A Three-Helix Minibinder on an HMA Domain: Substitutions at the Interface

The target is an HMA domain-containing protein from Pseudomonadota. HMA domains typically bind metal ions through a pair of cysteines, here C36 and C39 of the sequence below.

Target sequence: MSKFLATGAVMAFLFAAVPAHAETTTATLTVDKMSCVTCPLTVRKAMERVAGVIKVDVDYDSKTATVTFDDEQTSIDEIANASTEIGYPATPK

The binder is a minibinder of 86 residues, built from helices.

Starting binder sequence: PFSEYEAILDAAIQDVEENGDSAEDIQRVVAIMDAIYEIVTQQLKNAGKSDEEIKKELKELLDFFDKYIDKLLDAWEKRRRRRNNQ

Computed backbone of the complex, before any changes:
């Protein structure tokens, strides 16, 4: 029966590849109440401070933020909440 | 170049660190920054600056605000952390 343990090791050799590292995700949110000149800067900085956020691009004309983040560290809902908590309601598109 | 506004912004941010933990506390400081932006815009117009010169100076003012927004968010997070520890 120890030979079946060696066979199990051979099956482990055939193991399915499991991704070993985090995936980056890019998503867009609508951001309400950006009615001021400093509003886009404030939103960007609030979102950037969320651990796992890599990049934030806030577009005042379209009232959107485009975020790139590590989806094993954070989520689009957590990023939206960072903006909402400071007075800029954000909703994933 | 914007040193006359530092005391105003520092005082407003200190109030957030001591007393503030809501969106309205953030928005109060943002409103102060917007008021400064309008004051500087009017001063530049009154000085007869061109549209290009005004845009350049207002970009520098936003760069000045950038560091104060970091201070503001730091103060707000510190305040919330102290509440959570109580």
């Amino acid at each position: 029966m120890s030979k079946f343990l060696a066979t199990g090791a051979v099956m482990a050799f055939l193991f399915a590849a499991v991704p070993a590292h985090a995936e980056t995700t890019t998503a867009t949110l609508t951001v309400d109440k950006m009615s001021c000149v400093t509003c886009p800067l404030t939103v960007r900085k609030a979102m950037e401070r969320v651990a796992g956020v890599i990049k934030v691009d806030v577009d005042y004309d379209s009232k959107t933020a485009t975020v790139t983040f590590d989806d094993e560290q954070t989520s689009i809902d957590e990023i939206a909440n960072a903006s909402t908590e400071i007075g800029y309601p954000a909703t994933p598109k | 170049p914007f040193s006359e506004y530092e005391a105003i912004l520092d005082a407003a941010i200190q109030d957030v660190e001591e007393n503030g933990d809501s969106a309205e506390d953030i928005q109060r400081v943002v409103a102060i920054m917007d008021a400064i932006y309008e004051i500087v815009t009017q001063q530049l117009k009154n000085a007869g600056k061109s549209d290009e010169e005004i845009k350049k100076e207002l970009k520098e003012l936003l760069d000045f605000f950038d560091k104060y927004i970091d201070k503001l968010l730091d103060a707000w997070e510190k305040r919330r952390r102290r509440r959570n520890n109580q």

The site on the target has three parts. A loop carries C36 and V37; the helix after it presents T38, L41 and T42, then the basic residues R44, K45 and R49; near the chain's end lie E85, I86 and Y88. The binder covered this surface with two helices. From helix 2, A23, I26 and Q27 met the target's end segment, while D34 and Y37 met the cysteine loop. From helix 3, F65, D66, I69, D70, L73 and D74 lay along the target's helix, and W76, E77 and R80 reached E85, I86 and R49. The structures and binding effects described here were all computed; none was measured.

Each round tested substitutions on the best design so far, called the reference.

1. The first round combined Y to V at position 37, D to M at position 66 and E to Y at position 77. In the reference, Y37 packed against the target's V37, D66 packed on L41 and K45 and formed salt bridges with R44 and K45, and E77 paired with R49. With these substitutions in place, the binder appeared to match the reference in predicted binding, so the reference stood. V37 of the binder made only slight contact with the target's V37. M66 kept the packing but lost the salt bridges, while Y77 packed on R49 and hydrogen-bonded to E85. Gains and losses may simply have offset one another.

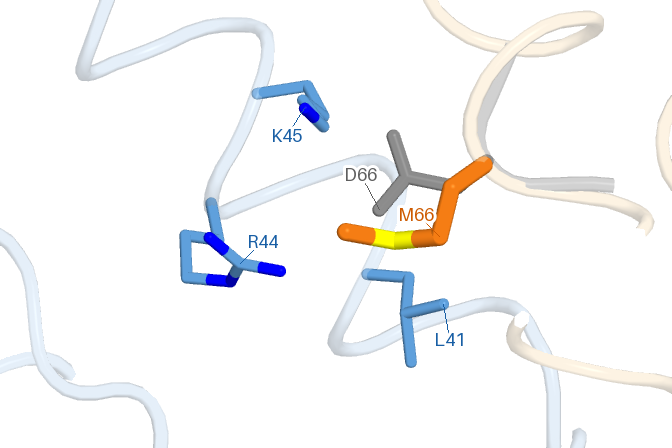
D to M at position 66, near L41, R44 and K45 of the target; the old side chain is gray, the new one orange and the target's residues blue. Here and below, any dashes link polar atoms that lie close in one sampled model; a bond that most other predictions lack is treated as absent in the text.

2. The second round changed D to E at position 66, D to Y at position 74 and R to Y at position 80. D66 held R44 and K45 as before, D74 formed a salt bridge with R49, and R80 formed one with E85. With the three changes, the predicted hold of the binder on the target was essentially unchanged, and the reference stayed. E66 kept its predecessor's contacts, Y74 only grazed R49, and Y80 packed on E85 without a charge pair. The lost salt bridges seemed to cost little, perhaps because charged groups must give up water in order to pair.

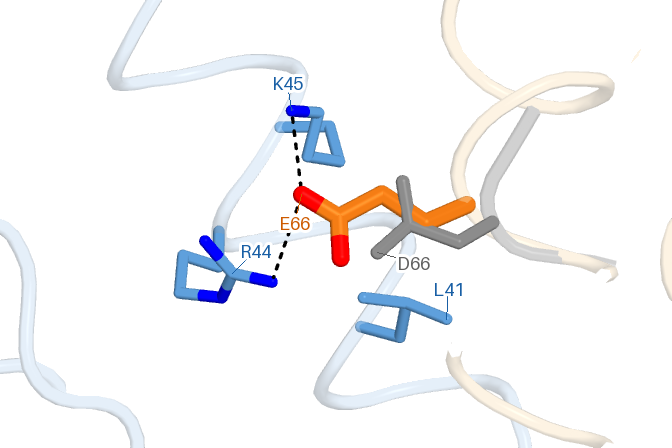
D to E at position 66, shown with L41, R44 and K45 of the target.

3. This round paired D to E at position 66 with W to F at position 76. D66 had the contacts already described, and W76 packed on E85 and I86. The pair rendered the binder neither more nor less potent by prediction, and the reference was kept. E66 retained both salt bridges and the packing on K45, but not that on L41. F76 still packed on I86 but no longer on E85. Both replacements preserved the basic character of the side chain, one acidic and one aromatic, which may be why little changed.

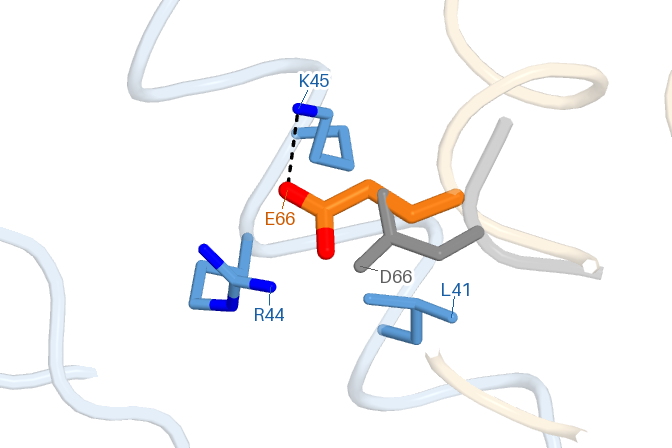
D to E at position 66, tested here beside a change at position 76, with L41, R44 and K45 of the target.

4. Here S became K at position 22 and D became A at position 34. S22 lay in a loop with no steady contact to the target; D34, on helix 2, packed on C36 and hydrogen-bonded to T38. After these substitutions, the binder was predicted to bind more tightly, a plain gain, and both were carried forward into a new reference. K22 still had no steady contact. A34 packed on C36 without the side-chain hydrogen bond, while V30 and M33 now packed on T38 and the backbone of V30 hydrogen-bonded to it. A small, uncharged side chain at position 34 may have let these nonpolar neighbors settle closer, though the two substitutions were not tested apart.

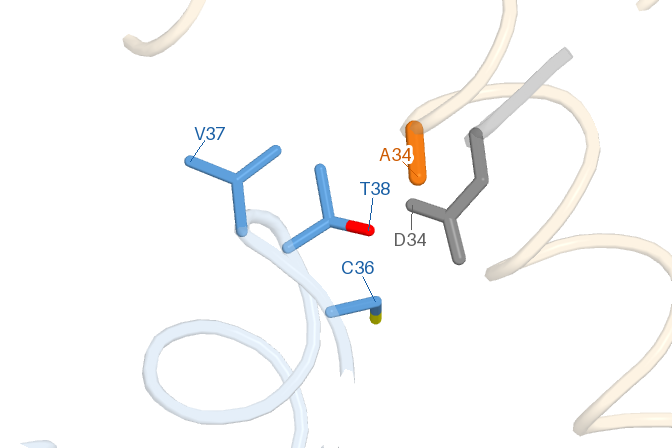
D to A at position 34, facing C36, V37 and T38 of the target.

5. Next came F to W at position 65 and L to V at position 73, both on helix 3. F65 packed on T38, and L73 packed on K45, A46 and R49. With both in place, the binder appeared to underperform the reference by a wide margin in predicted binding, and neither was kept. W65 hardly met T38, and V73 reached only R49. D66 lost its packing on K45, while L62 gained a contact with L41. V is shorter than L, so it probably filled less of the space beside K45 and A46; the share owed to W65 is unknown.

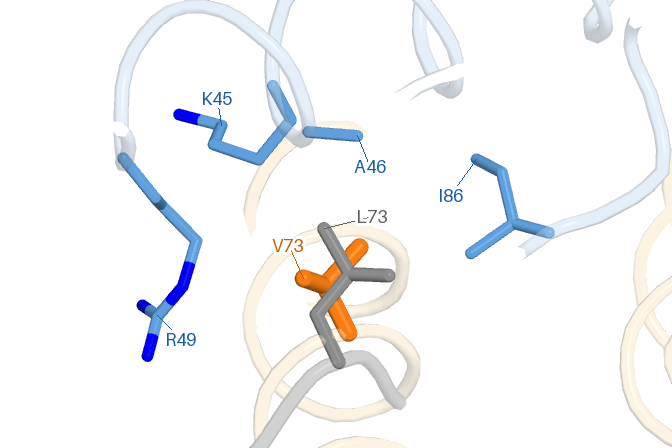
L to V at position 73, beside K45, A46, R49 and I86 of the target.

6. Three substitutions were made together: P to S at position 1, I to M at position 26 and Q to R at position 27. P1 had no steady contact, I26 packed on I86, and Q27 packed on Y88 and hydrogen-bonded to both Y88 and the backbone of I86. With the trio, the predicted hold of the binder on the target tightened plainly, and all three joined the reference. S1 touched nothing steadily, and M26 still packed on I86. R27 packed on the target's K33, G87 and Y88, and its side chain hydrogen-bonded to the backbone of G87, although its charge sat close to the like charge of K33. The backbone of D70 also gained a hydrogen bond to R49, while A23 lost I86 and E77 lost R49. The longer reach of R may have outweighed the repulsion, but the round does not isolate it.

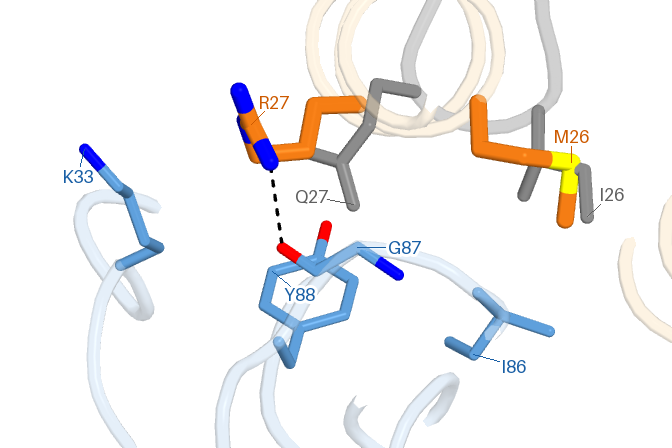
Q to R at position 27 and I to M at position 26, among K33, I86, G87 and Y88 of the target.

7. This round introduced M to V at position 26, A to E at position 34 and W to F at position 76. M26 packed on I86; A34 packed on C36, with its backbone hydrogen-bonded to T38; and the side chain of W76 now hydrogen-bonded to the backbone of E85. The set rendered the binder plainly less potent by prediction, so the reference was unchanged. V26 packed on I86 and Y88, E34 packed on C36 and hydrogen-bonded to the backbone of V37, and F76 packed on I86. K22 gained a salt bridge with E85, but R27 lost K33 and its hydrogen bond to G87. One possible cause is that F, unlike W, has no side-chain group able to form the bond to E85.

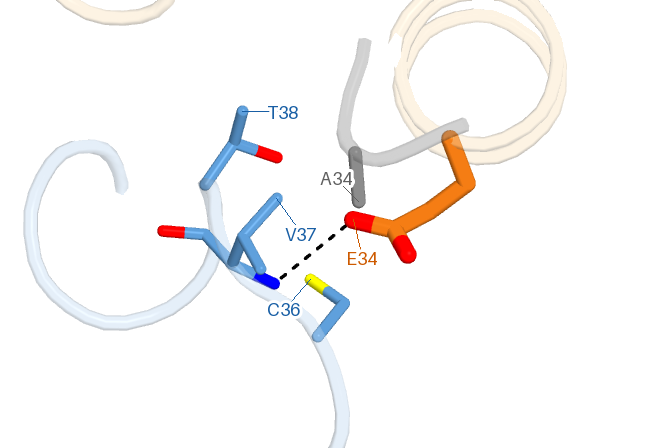
A to E at position 34, facing C36, V37 and T38 of the target.

8. Two helix 2 residues changed: R to Y at position 27 and M to K at position 33. R27 had the contacts with K33, G87 and Y88 gained earlier, and M33 packed on T38. After the pair, the binder was predicted to bind far more loosely, and the reference stood. Y27 kept the hydrogen bond to the backbone of G87 but packed only on G87. The binder's new K33 hydrogen-bonded to T42 instead of packing on T38, and V30 lost T38 and C39. A charged K is a poor substitute for nonpolar M in packing, which may have contributed.

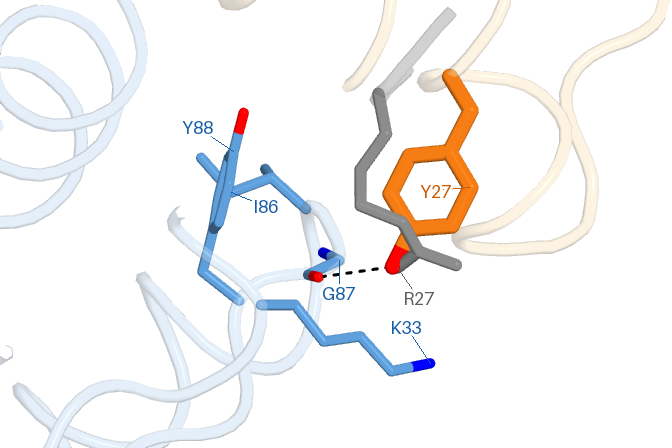
R to Y at position 27, with K33, I86, G87 and Y88 of the target.

9. The substitutions were A to I at position 34, D to Q at position 70 and D to Y at position 74. A34 sat against C36 and T38. D70 formed salt bridges with K45 and R49 and a backbone hydrogen bond to R49, which D74 also paired with. With all three, the binder appeared to fall far short of the reference in predicted binding, and none was retained. The model could not place this complex reliably, so new contacts cannot be read. Q is neutral, so losing the negative charge beside K45 and R49 is one plausible cause.

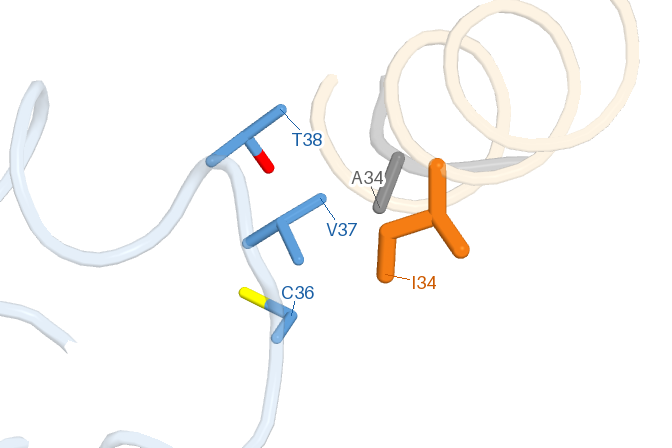
A to I at position 34, near C36, V37 and T38 of the target.

10. R to Y at position 27 was tried with D to W at position 66. R27 reached K33, G87 and Y88; D66 held R44 and K45 by salt bridges and packed on K45. With the two together, the predicted hold of the binder on the target loosened greatly, and the reference remained. Y27 kept G87 and Y88 but lost K33. W66 gave up the salt bridges yet packed on L41, R44, K45 and E48, and L62 gained L41. With so much new packing, the contacts do not account for the size of the drop.

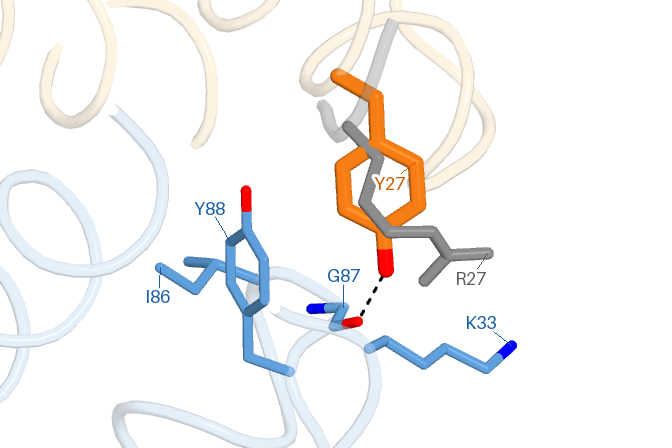
R to Y at position 27, tested here with a change at position 66, near K33, I86, G87 and Y88 of the target.

11. This round joined Y to F at position 37 with I to K at position 69. Y37 packed on the target's V37, and I69 packed on L41, T42 and K45. The pair rendered the binder far less potent by prediction, and the reference was kept. No trustworthy placement emerged, so the new contacts are unknown. K at position 69 would bring a positive charge toward the target's K45, and repulsion is a reasonable suspicion.

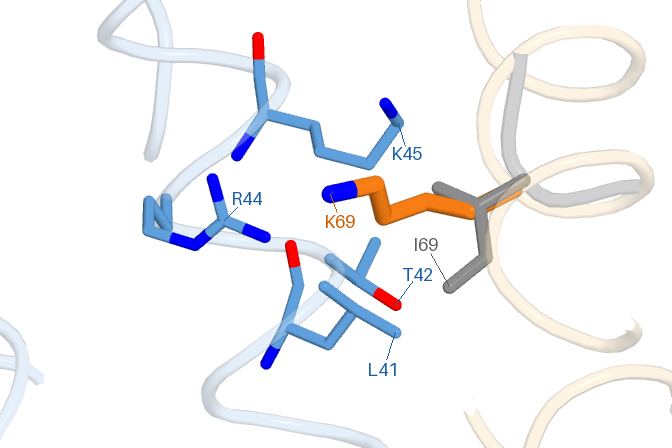
I to K at position 69, laid onto the earlier design's pose, with L41, T42, R44 and K45 of the target.

12. Y became H at position 37 and D became N at position 74. Y37 packed on the target's V37, and D74 held R49 through a salt bridge. After these changes, the binder was predicted to bind about as before, and the reference was not replaced. H37 still packed on V37, and N74 hydrogen-bonded to R49, though D70 lost both its links to R49. N has no charge but remains polar, which may have softened the loss.

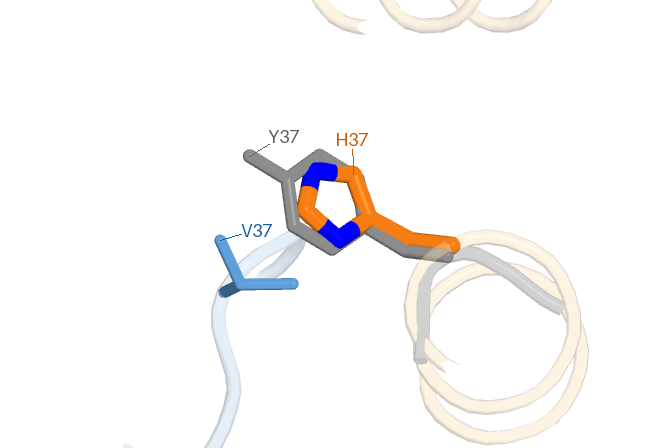
Y to H at position 37, against V37 of the target.

13. Three helix 3 positions changed: I to K at 69, L to W at 73 and D to W at 74. I69 packed on L41, T42 and K45; L73 packed on K45, A46, R49 and I86; and D74 paired with R49. With them in place, the binder appeared to trail the reference badly in predicted binding, and all were dropped. The pose was again too uncertain to give contacts. W is much bulkier than L and may not have fitted at position 73, but the round cannot separate the three.

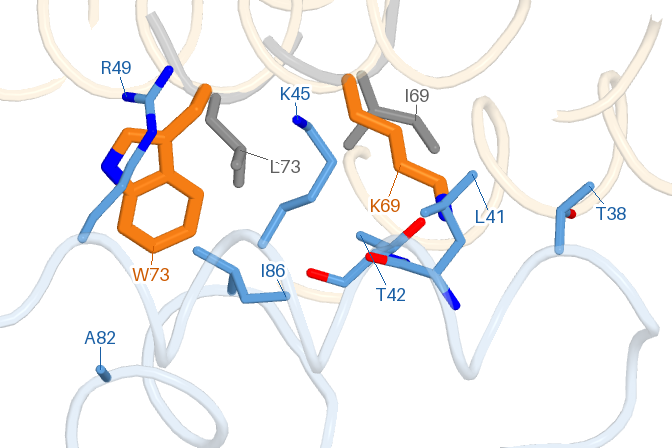
L to W at position 73 and I to K at position 69, laid onto the earlier design's pose, with nearby target residues including L41, K45, R49 and I86.

14. The changes were F to T at position 65, D to Y at position 70 and L to V at position 73. F65 packed on T38, D70 held K45 and R49, and L73 packed on K45, A46, R49 and I86. With these substitutions, the predicted hold of the binder on the target loosened severely, and the reference stood. The modelled complex was not dependable enough to show what replaced those contacts. Y carries no negative charge to pair with K45 and R49, which may be part of the cause.

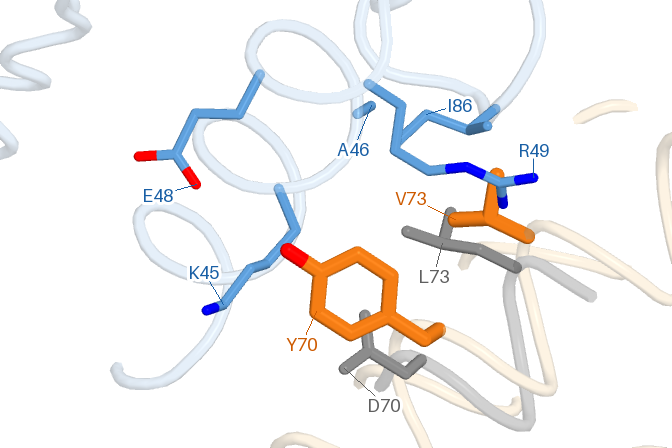
L to V at position 73 and D to Y at position 70, near K45, A46, E48, R49 and I86 of the target.

15. M to F at position 26 was combined with L to K at position 73. M26 packed on I86, and L73 packed on K45, A46, R49 and I86. The two rendered the binder much less potent by prediction, and neither was adopted. Once more the model settled on no reliable arrangement. K at position 73 would set a positive charge near the target's K45 and R49, a likely source of repulsion, while the effect of F26 remains open.

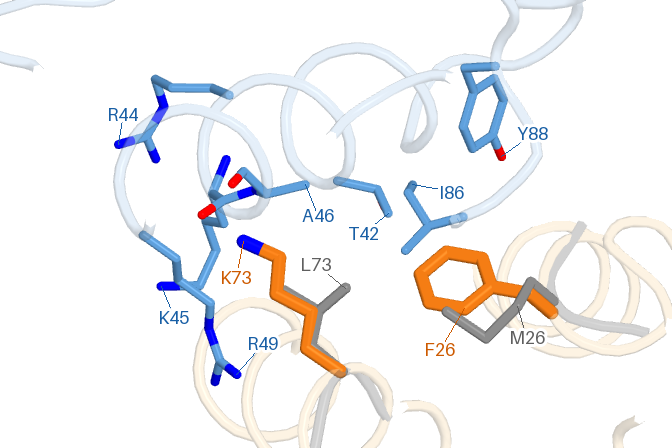
L to K at position 73 and M to F at position 26, laid onto the earlier design's pose, with nearby target residues including K45, R49, I86 and Y88.

16. Y to I at position 37 was tested with E to S at position 38. Y37 packed on the target's V37, and E38 had no steady contact. After the pair, the binder was predicted to bind far more loosely, and the reference was retained. I37 met V37 and T38 only lightly, S38 touched nothing steadily, R27 lost its packing on K33, and D66 lost its packing on K45. These modest changes do not explain so large a drop.

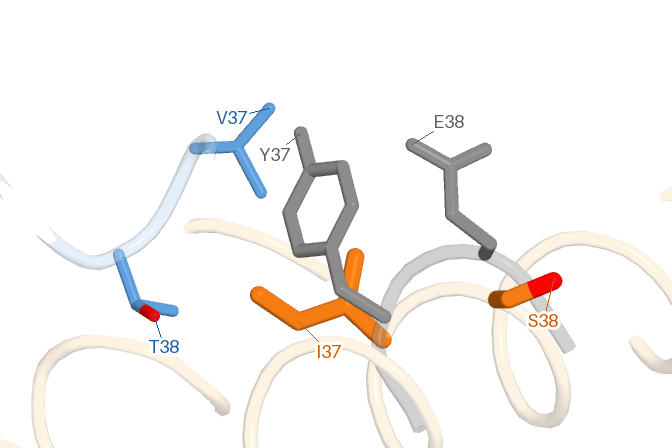
Y to I at position 37 and E to S at position 38, near V37 and T38 of the target.

The overall best design was the reference set in round 6. It carries S1, K22, M26, R27 and A34, and was predicted to bind far better than the starting binder, with its interface modelled confidently.

Final binder sequence: SFSEYEAILDAAIQDVEENGDKAEDMRRVVAIMAAIYEIVTQQLKNAGKSDEEIKKELKELLDFFDKYIDKLLDAWEKRRRRRNNQ

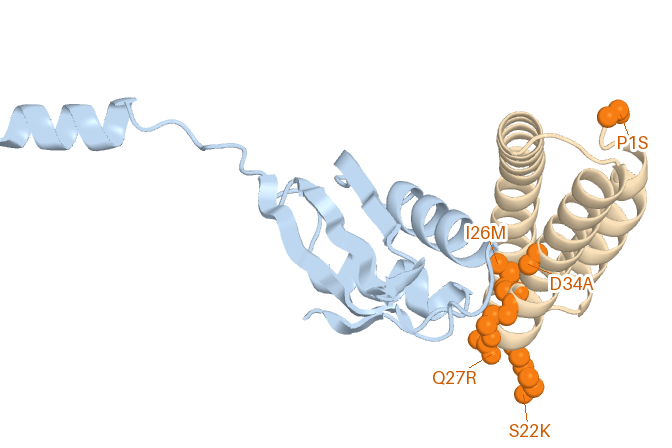
The whole final complex, target pale blue and binder pale orange, with the side chains that differ from the start as orange spheres.

What this target wants, as far as the predictions show, is a nonpolar core ringed by matched charges. Along the target's helix, they favor I at position 69 and L at position 73. Every round that changed either was far worse, whether with K at 69 or with V, W or K at 73, though always alongside other changes. F at position 65 also looks worth keeping, but it was only ever changed together with L73.

Around the basic residues R44, K45 and R49, acidic side chains suit the site. D70 appears the most valuable, since both rounds replacing it fared far worse, again in company. Positions 66 and 74 look more tolerant: E or M at 66 and N or Y at 74 each appeared in a round that held level, although W at either appeared only in rounds that fell far.

Beside C36 and T38, the predictions favor a small, neutral A at position 34 over D, E or I, with nonpolar V30 and M33 next to it. Near I86, G87 and Y88, they favor M at position 26 and a long, hydrogen-bonding R at position 27; both rounds with Y there lost heavily. Position 37 remains unclear, since V and H came in level rounds and F and I in poor ones. The main things to avoid are added positive charge facing K45 and R49, and swaps that change the size of the side chain at position 73.